Client: The target is a ferritin-like diiron domain-containing protein from the FCB group.

Target sequence: MNTTNLLHDARAAEKEQALFYRALAALAEERGDTALSERLNGLHADEQHHLSRLTARLVELNEPLADLSHVASPAVELGEWESVAQVREADEIARYEMLLAQDIDADTRAMIESFLEAERAHERELGGKWMDA

Starting minibinder: SLREIIRELREVERKFRILLAYLKKHRGARNMKDVKAIVKAPPSLGDVYYGYVDRIAELRRLARAS

Predicted complex (target, then binder):
């Protein structure tokens, strides 16, 4: 398995994930649910940050970048959105665990470890386990 | 600490130089006008480019305040 191919796959997956949360945030805003929209915008921002970091890392590794501007926004609905999101977060967790199982450089490892921690926090939140203020 | 601020600044500046070299080598950038046009075009590098510019400015400001 080529570690660089896994990084390119992760970058494409983060683009789709960012689009997923952006689409949900738009639906929440249409409904007038400001609290949900703000929550979903936060999740979108986290995925967009991961996309940006992966893009920068691929540049540092002197890798060509695929054009992701045409990646389709996933179809979304607000009914059961947390269950769908939790499945998607589990997929992201598995992807980052696979990367960490590879022989990767220290900078890439540190980046992926921080992403994995963030995705695990997302999955726990989506499982209905809320942190107290 | 000032030491940590300077260390991070050096690291971000190094990554910024790598990005500029990448743009020159792979995207044909010859000057800053080219860079600004290229980072907006697919595949987008605007978030990466302006992220570095903003972070460098912030770290320089923090170092001066120390």
């Amino acid at each position: 398995m080529n570690t660089t191919n896994l990084l390119h796959d992760a970058r494409a997956a983060e683009k789709e994930q960012a689009l997923f949360y952006r689409a949900l945030a738009a639906l929440a805003e249409e409904r007038g649910d400001t609290a949900l929209s703000e929550r979903l915008n936060g999740l979108h921002a986290d995925e967009q940050h991961h996309l940006s970091r992966l893009t920068a890392r691929l540049v540092e590794l002197n890798e060509p970048l695929a054009d992701l501007s045409h990646v389709a926004s996933p179809a979304v609905e607000l009914g059961e959105w947390e269950s769908v999101a939790q499945v998607r977060e589990a997929d992201e967790i598995a992807r980052y665990e696979m990367l960490l199982a590879q022989d990767i450089d220290a900078d890439t490892r540190a980046m992926i470890e921080s992403f994995l921690e963030a995705e695990r926090a997302h999955e726990r939140e989506l499982g209905g386990k809320w942190m107290d203020a | 600490s000032l030491r940590e601020i300077i260390r991070e600044l050096r690291e971000v500046e190094r990554k910024f130089r790598i990005l500029l070299a990448y743009l020159k080598k792979h995207r044909g950038a010859r000057n800053m006008k080219d860079v600004k046009a290229i980072v907006k075009a697919p595949p987008s590098l605007g978030d990466v480019y302006y992220g570095y510019v903003d972070r460098i400015a912030e770290l320089r400001r923090l170092a001066r305040a120390s």

Consultant: All the structures and outcomes we discuss are computed predictions, plausible but unverified by measurement.

Client: With the K15L swap, is the binder predicted to become less sticky toward the target?

Consultant: Yes, less sticky in the model. Binder Lys15, in helix 1, lies against target Glu60 and forms a salt bridge with it. Leucine cannot pair charges and instead touches target Arg53 and Ala56. The binder shifts: its Glu11 pairs with target Arg53 and its Ile18 meets Ala56 and Val59, but its Tyr22 loses Asn62 and Glu63. The new contacts apparently fail to compensate, so the start remains the working design.

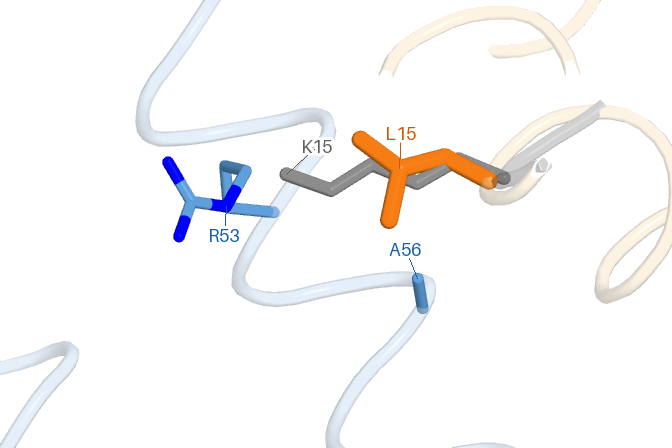
K15L near target Arg53 and Ala56, with the old binder overlaid on the new pose, the old side chain gray, the new one orange and target residues blue. The close-ups each come from a single predicted structure, whose polar contacts are dashed; the text goes by what most predictions agree on, which may be fewer bonds.

Client: Is P42Q predicted to be favourable or unfavourable for binding?

Consultant: Favourable, by prediction. Binder Pro42, in a loop, rests on target Ser69, whereas glutamine only grazes Asp67. The benefit may arise elsewhere: binder Tyr22 gains contact with target Leu65, and binder Ser44 hydrogen-bonds to Arg11. However, binder Pro43 leaves target Leu65, and binder Tyr52 loses its hydrogen bond to Glu60. This mutant becomes the working design.

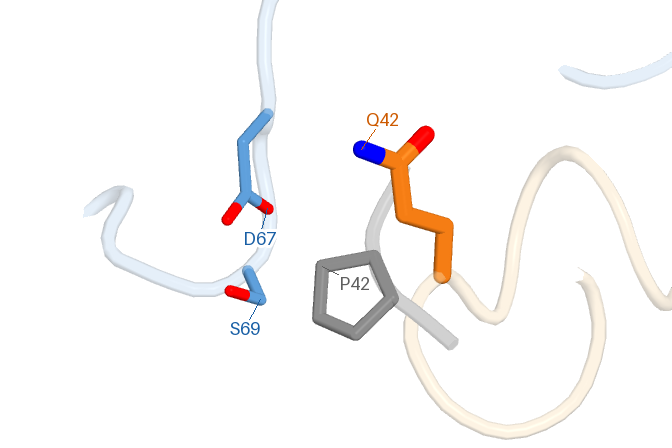
P42Q beside target Asp67 and Ser69.

Client: What is the expected effect of L45S on binding?

Consultant: It is expected to diminish binding greatly. Binder Leu45, in helix 3, sits against target Leu65, and with serine the model finds no reliable placement for the binder. A small polar group probably cannot replace that hydrophobic contact.

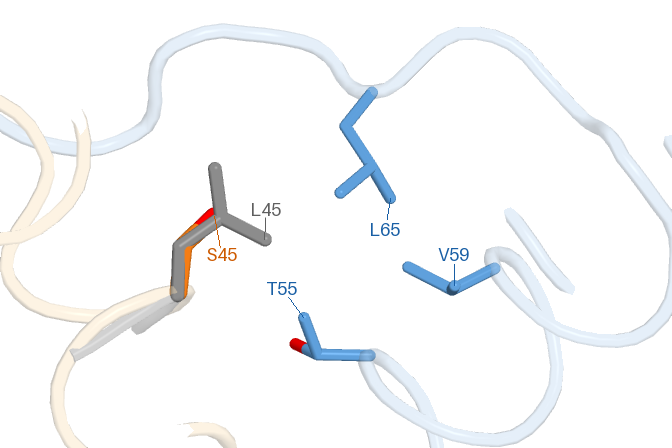
L45S overlaid on the earlier pose, near target Thr55, Val59 and Leu65.

Client: Quick check on L19F/H26Y: gain, loss, or wash?

Consultant: A large predicted loss. In the binder's helix 1, Leu19 touches target Val59 and His26 hydrogen-bonds to target Asn62. The mutant has no convincing docked arrangement. The larger rings may fit poorly, but neither swap can be blamed individually.

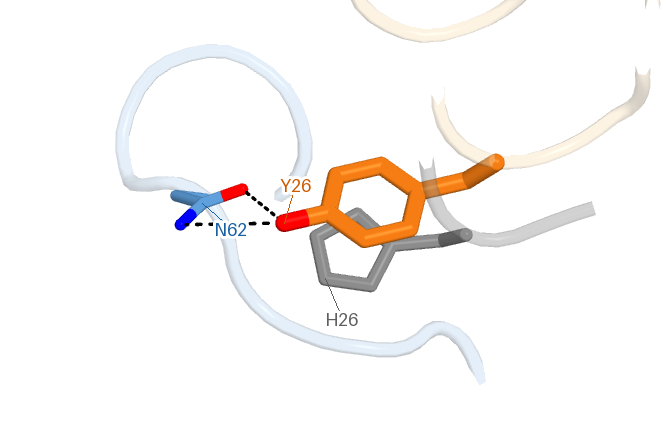
The H26Y swap beside target Asn62.

Client: Is I18Y something I'd regret ordering?

Consultant: Probably; predicted binding gets much worse. Binder Ile18, in helix 1, only brushes target Val59 and Glu60, yet tyrosine leaves the binder's position uncertain. There may be too little room for so large a ring.

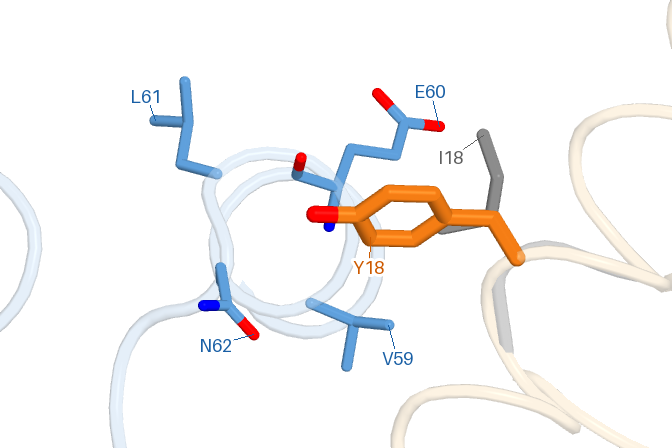
I18Y overlaid on the earlier pose, near target Val59, Glu60, Leu61 and Asn62.

Client: Does L19G make the modelled binder less sticky?

Consultant: Yes, far less sticky in the model. Glycine removes the binder side chain that covers target Val59, and no dependable pose emerges. Both the lost hydrophobic contact and glycine's tendency to loosen helices could contribute.

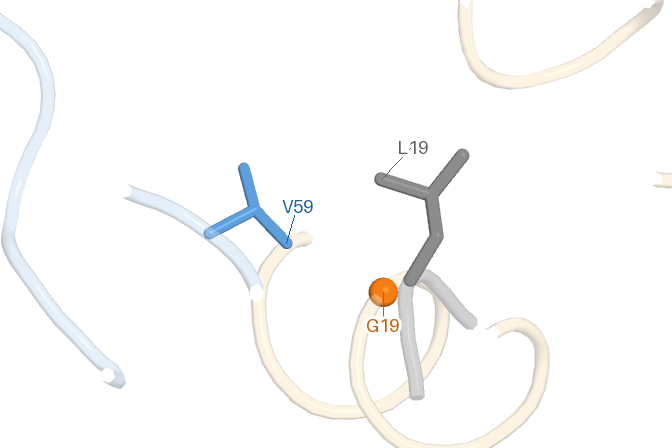
L19G beside target Val59.

Client: Is K15L favourable or unfavourable now that the binder carries Gln42?

Consultant: Strongly unfavourable for predicted binding. Binder Lys15 again gives up its salt bridge and packing with target Glu60, and this time no credible alternative pose appears. Both results suggest that lysine suits this acidic neighbour better.

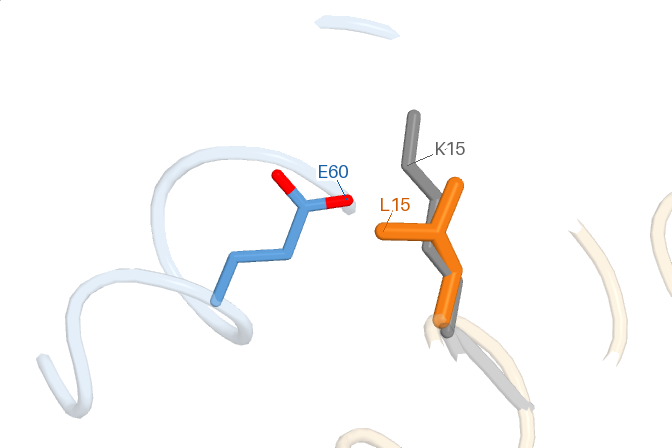
K15L overlaid on the earlier pose, beside target Glu60.

Client: For my report, what effect should I expect from S44N?

Consultant: Expect diminished binding. Binder Ser44, in helix 3, hydrogen-bonds to target Arg11. Asparagine retains that bond, adds another to Thr55, and nestles against Leu51 and Thr55. These added contacts don't explain the decline.

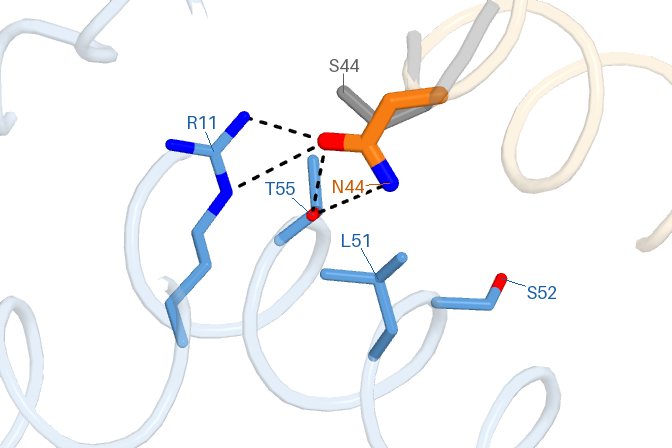
S44N among target Arg11, Leu51, Ser52 and Thr55.

Client: L19I/H26N: gain, loss, or wash?

Consultant: A large loss, as modelled. Binder Leu19 and His26 contact target Val59 and Asn62 respectively, but this mutant cannot be placed with confidence. Isoleucine branches closer to the backbone and asparagine has a shorter reach, so either could spoil the fit.

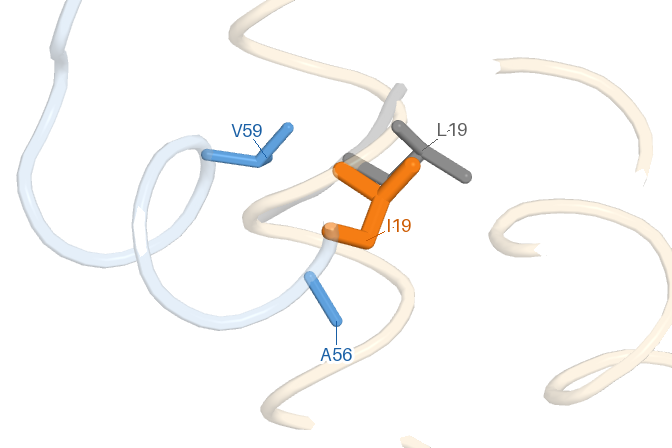
The L19I swap overlaid on the earlier pose, near target Ala56 and Val59.

Client: Would I regret ordering I18H?

Consultant: Probably; computed binding gets worse. Where binder Ile18 skims target Val59 and Glu60, histidine presses against both and hydrogen-bonds to their backbone. It also bonds to target Asn62, while binder His26 loses its own bond there. Competition for Asn62, or the cost of burying a polar ring, may outweigh the additions.

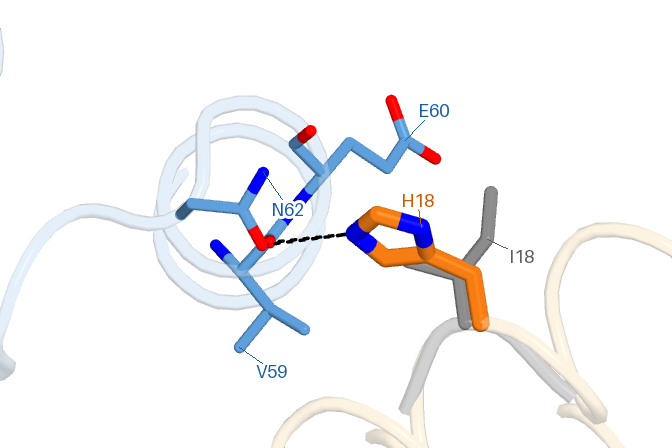
I18H beside target Val59, Glu60 and Asn62.

Client: Is the L45A mutant expected to be less sticky?

Consultant: Yes, much less sticky by prediction. Without binder Leu45 against target Leu65, the complex has no well-defined arrangement. Alanine is nonpolar and suits helices, yet fares like serine, which suggests that leucine's bulk matters. The working design still carries only P42Q.

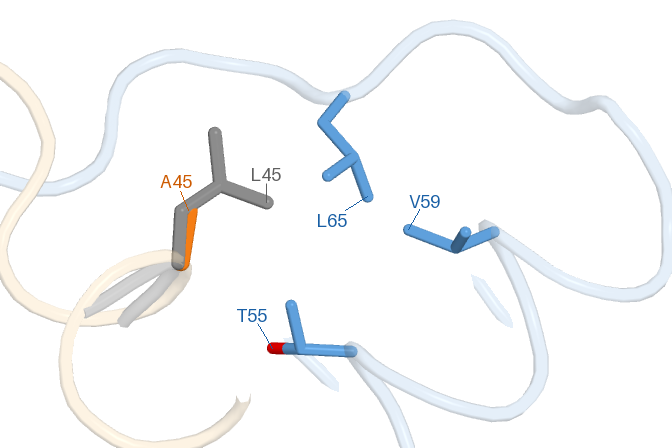
L45A overlaid on the earlier pose, near target Thr55, Val59 and Leu65.

Client: State whether S44E looks favourable or unfavourable.

Consultant: Strongly favourable for predicted binding. Binder Ser44's hydrogen bond to target Arg11 gives way to a salt bridge with the target's own Lys15, plus packing against target Leu51 and Leu68. Glutamate seems to supply both the charge and the reach for this patch of basic and hydrophobic residues. The swap joins the working design.

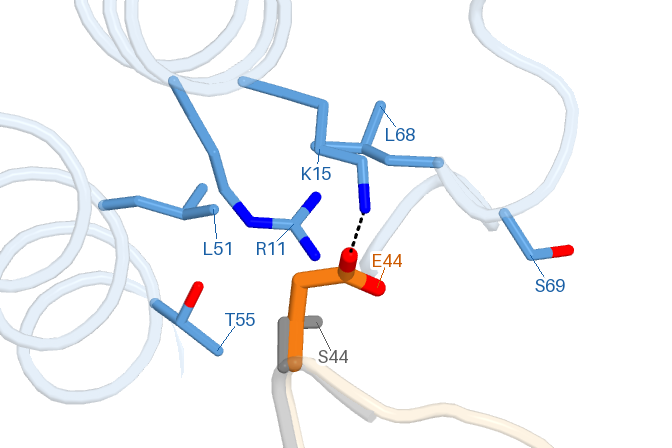
S44E among target Arg11, Lys15, Leu51 and Leu68.

Client: What is E44R expected to do to binding?

Consultant: It is expected to diminish it sharply. Binder Glu44 pairs with target Lys15 and touches Leu51 and Leu68, whereas arginine yields no trustworthy pose. A bulky positive side chain is probably repelled by target Lys15 and Arg11, so glutamate stays.

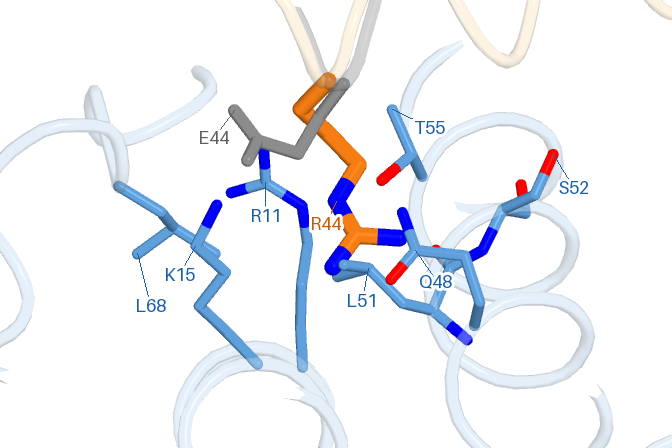
E44R overlaid on the earlier pose, near target Arg11, Lys15, Leu51 and Leu68.

Client: Quick check on K15Y: gain, loss, or wash?

Consultant: A large predicted loss. Tyrosine lies against target Glu60 just as binder Lys15 does, but binder Tyr22 loses its packing with target Glu63 and Leu65. Replacing a flexible, positive chain with a rigid ring may disturb the fit farther along helix 1.

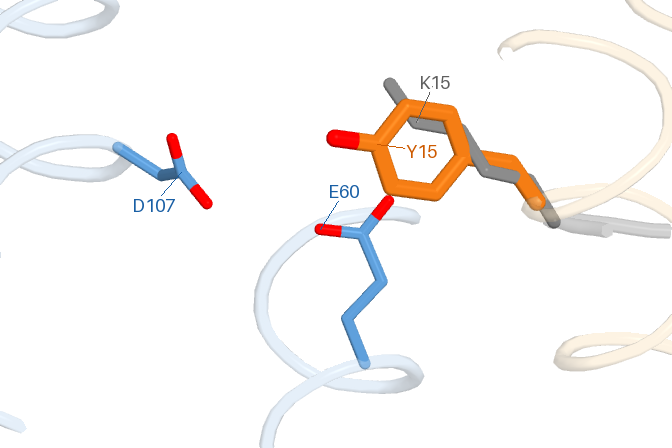
K15Y with target Glu60 and Asp107.

Client: Is R27M/D47K an order I'd regret?

Consultant: Not really; predicted binding is about unchanged. Binder Arg27, in helix 1, grazes target Leu65, and methionine makes no consistent contact. In helix 3, binder Asp47 hydrogen-bonds to target Gln48, while lysine merely brushes Gln48 and Ser52. That bond seems dispensable, unless the swaps offset each other. Neither is kept.

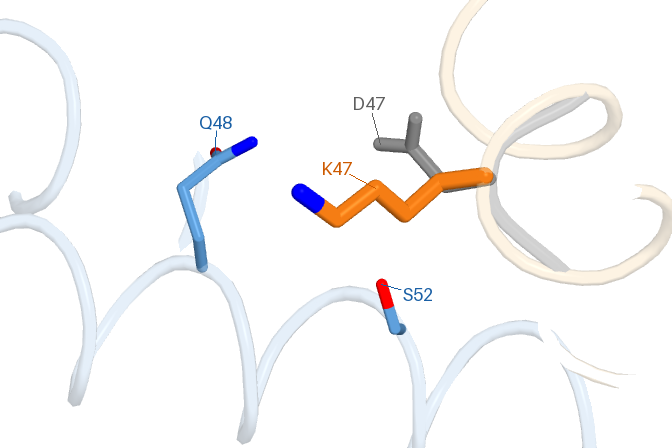
The D47K swap beside target Gln48 and Ser52.

Client: With R27Y/D47S, does the modelled binder become less sticky?

Consultant: No, it is predicted to become stickier. Binder Tyr27 only skims target Leu65, as arginine does, while binder Ser47 hydrogen-bonds to target Ser52 in place of aspartate's bond to Gln48. The new bond may help, but neither swap appears alone, so the credit cannot be assigned. Both enter the working design.

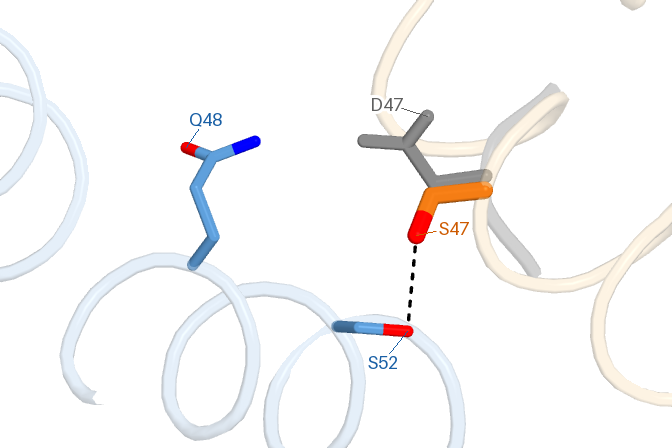
The D47S swap beside target Gln48 and Ser52.

Client: Is Q42K favourable or unfavourable?

Consultant: Unfavourable for modelled binding. In the binder's loop, glutamine and lysine alike make only glancing contact with target Asp67, and no salt bridge forms despite the opposite charges. The contacts leave the decline unexplained. Gln42 stays.

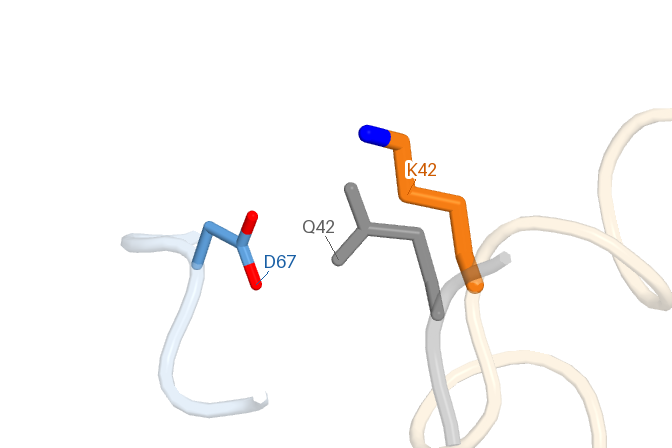
Q42K beside target Asp67.

Client: Which design comes out best overall?

Consultant: The one carrying R27Y/P42Q/S44E/D47S. It is predicted to bind far better than the start, with a confidently modelled interface.

Final sequence: SLREIIRELREVERKFRILLAYLKKHYGARNMKDVKAIVKAQPELGSVYYGYVDRIAELRRLARAS

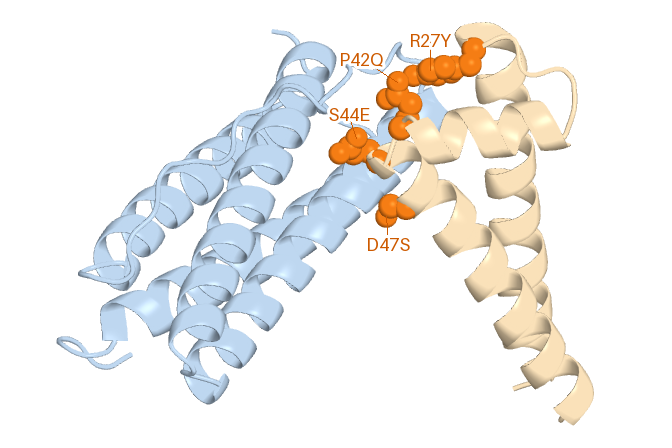
The final complex, with the target pale blue, the binder pale orange and the side chains changed by R27Y/P42Q/S44E/D47S as orange spheres.

Client: What does this target want from a binder?

Consultant: The predictions favour a hydrophobic centre flanked by matched charges. Binder Leu19 covers target Val59, Leu45 meets target Leu65, and Val48 lies on target Ser52, Thr55 and Ala56. Binder Tyr22 spans target Val59, Asn62, Glu63 and Leu65, hydrogen-bonding to the backbone of the last two. Tyr22 and Val48 are never swapped, so their importance is inferred from contacts alone.

Around that centre, the model prefers lysine at binder position 15, facing target Glu60, and glutamate at 44, facing target Lys15. Binder His26 and Ser47 supply hydrogen bonds to target Asn62 and Ser52, though their individual value is unresolved. Glutamine is preferred over proline or lysine at binder position 42.

On the binder, the predictions argue against shrinking Leu19 or Leu45, changing Leu19 and His26 together, putting rings at 18, replacing Lys15 with leucine or tyrosine, or placing a positive charge at 44. Extra contacts alone are a poor guide: both Asn44 and His18 add hydrogen bonds, yet weaken predicted binding.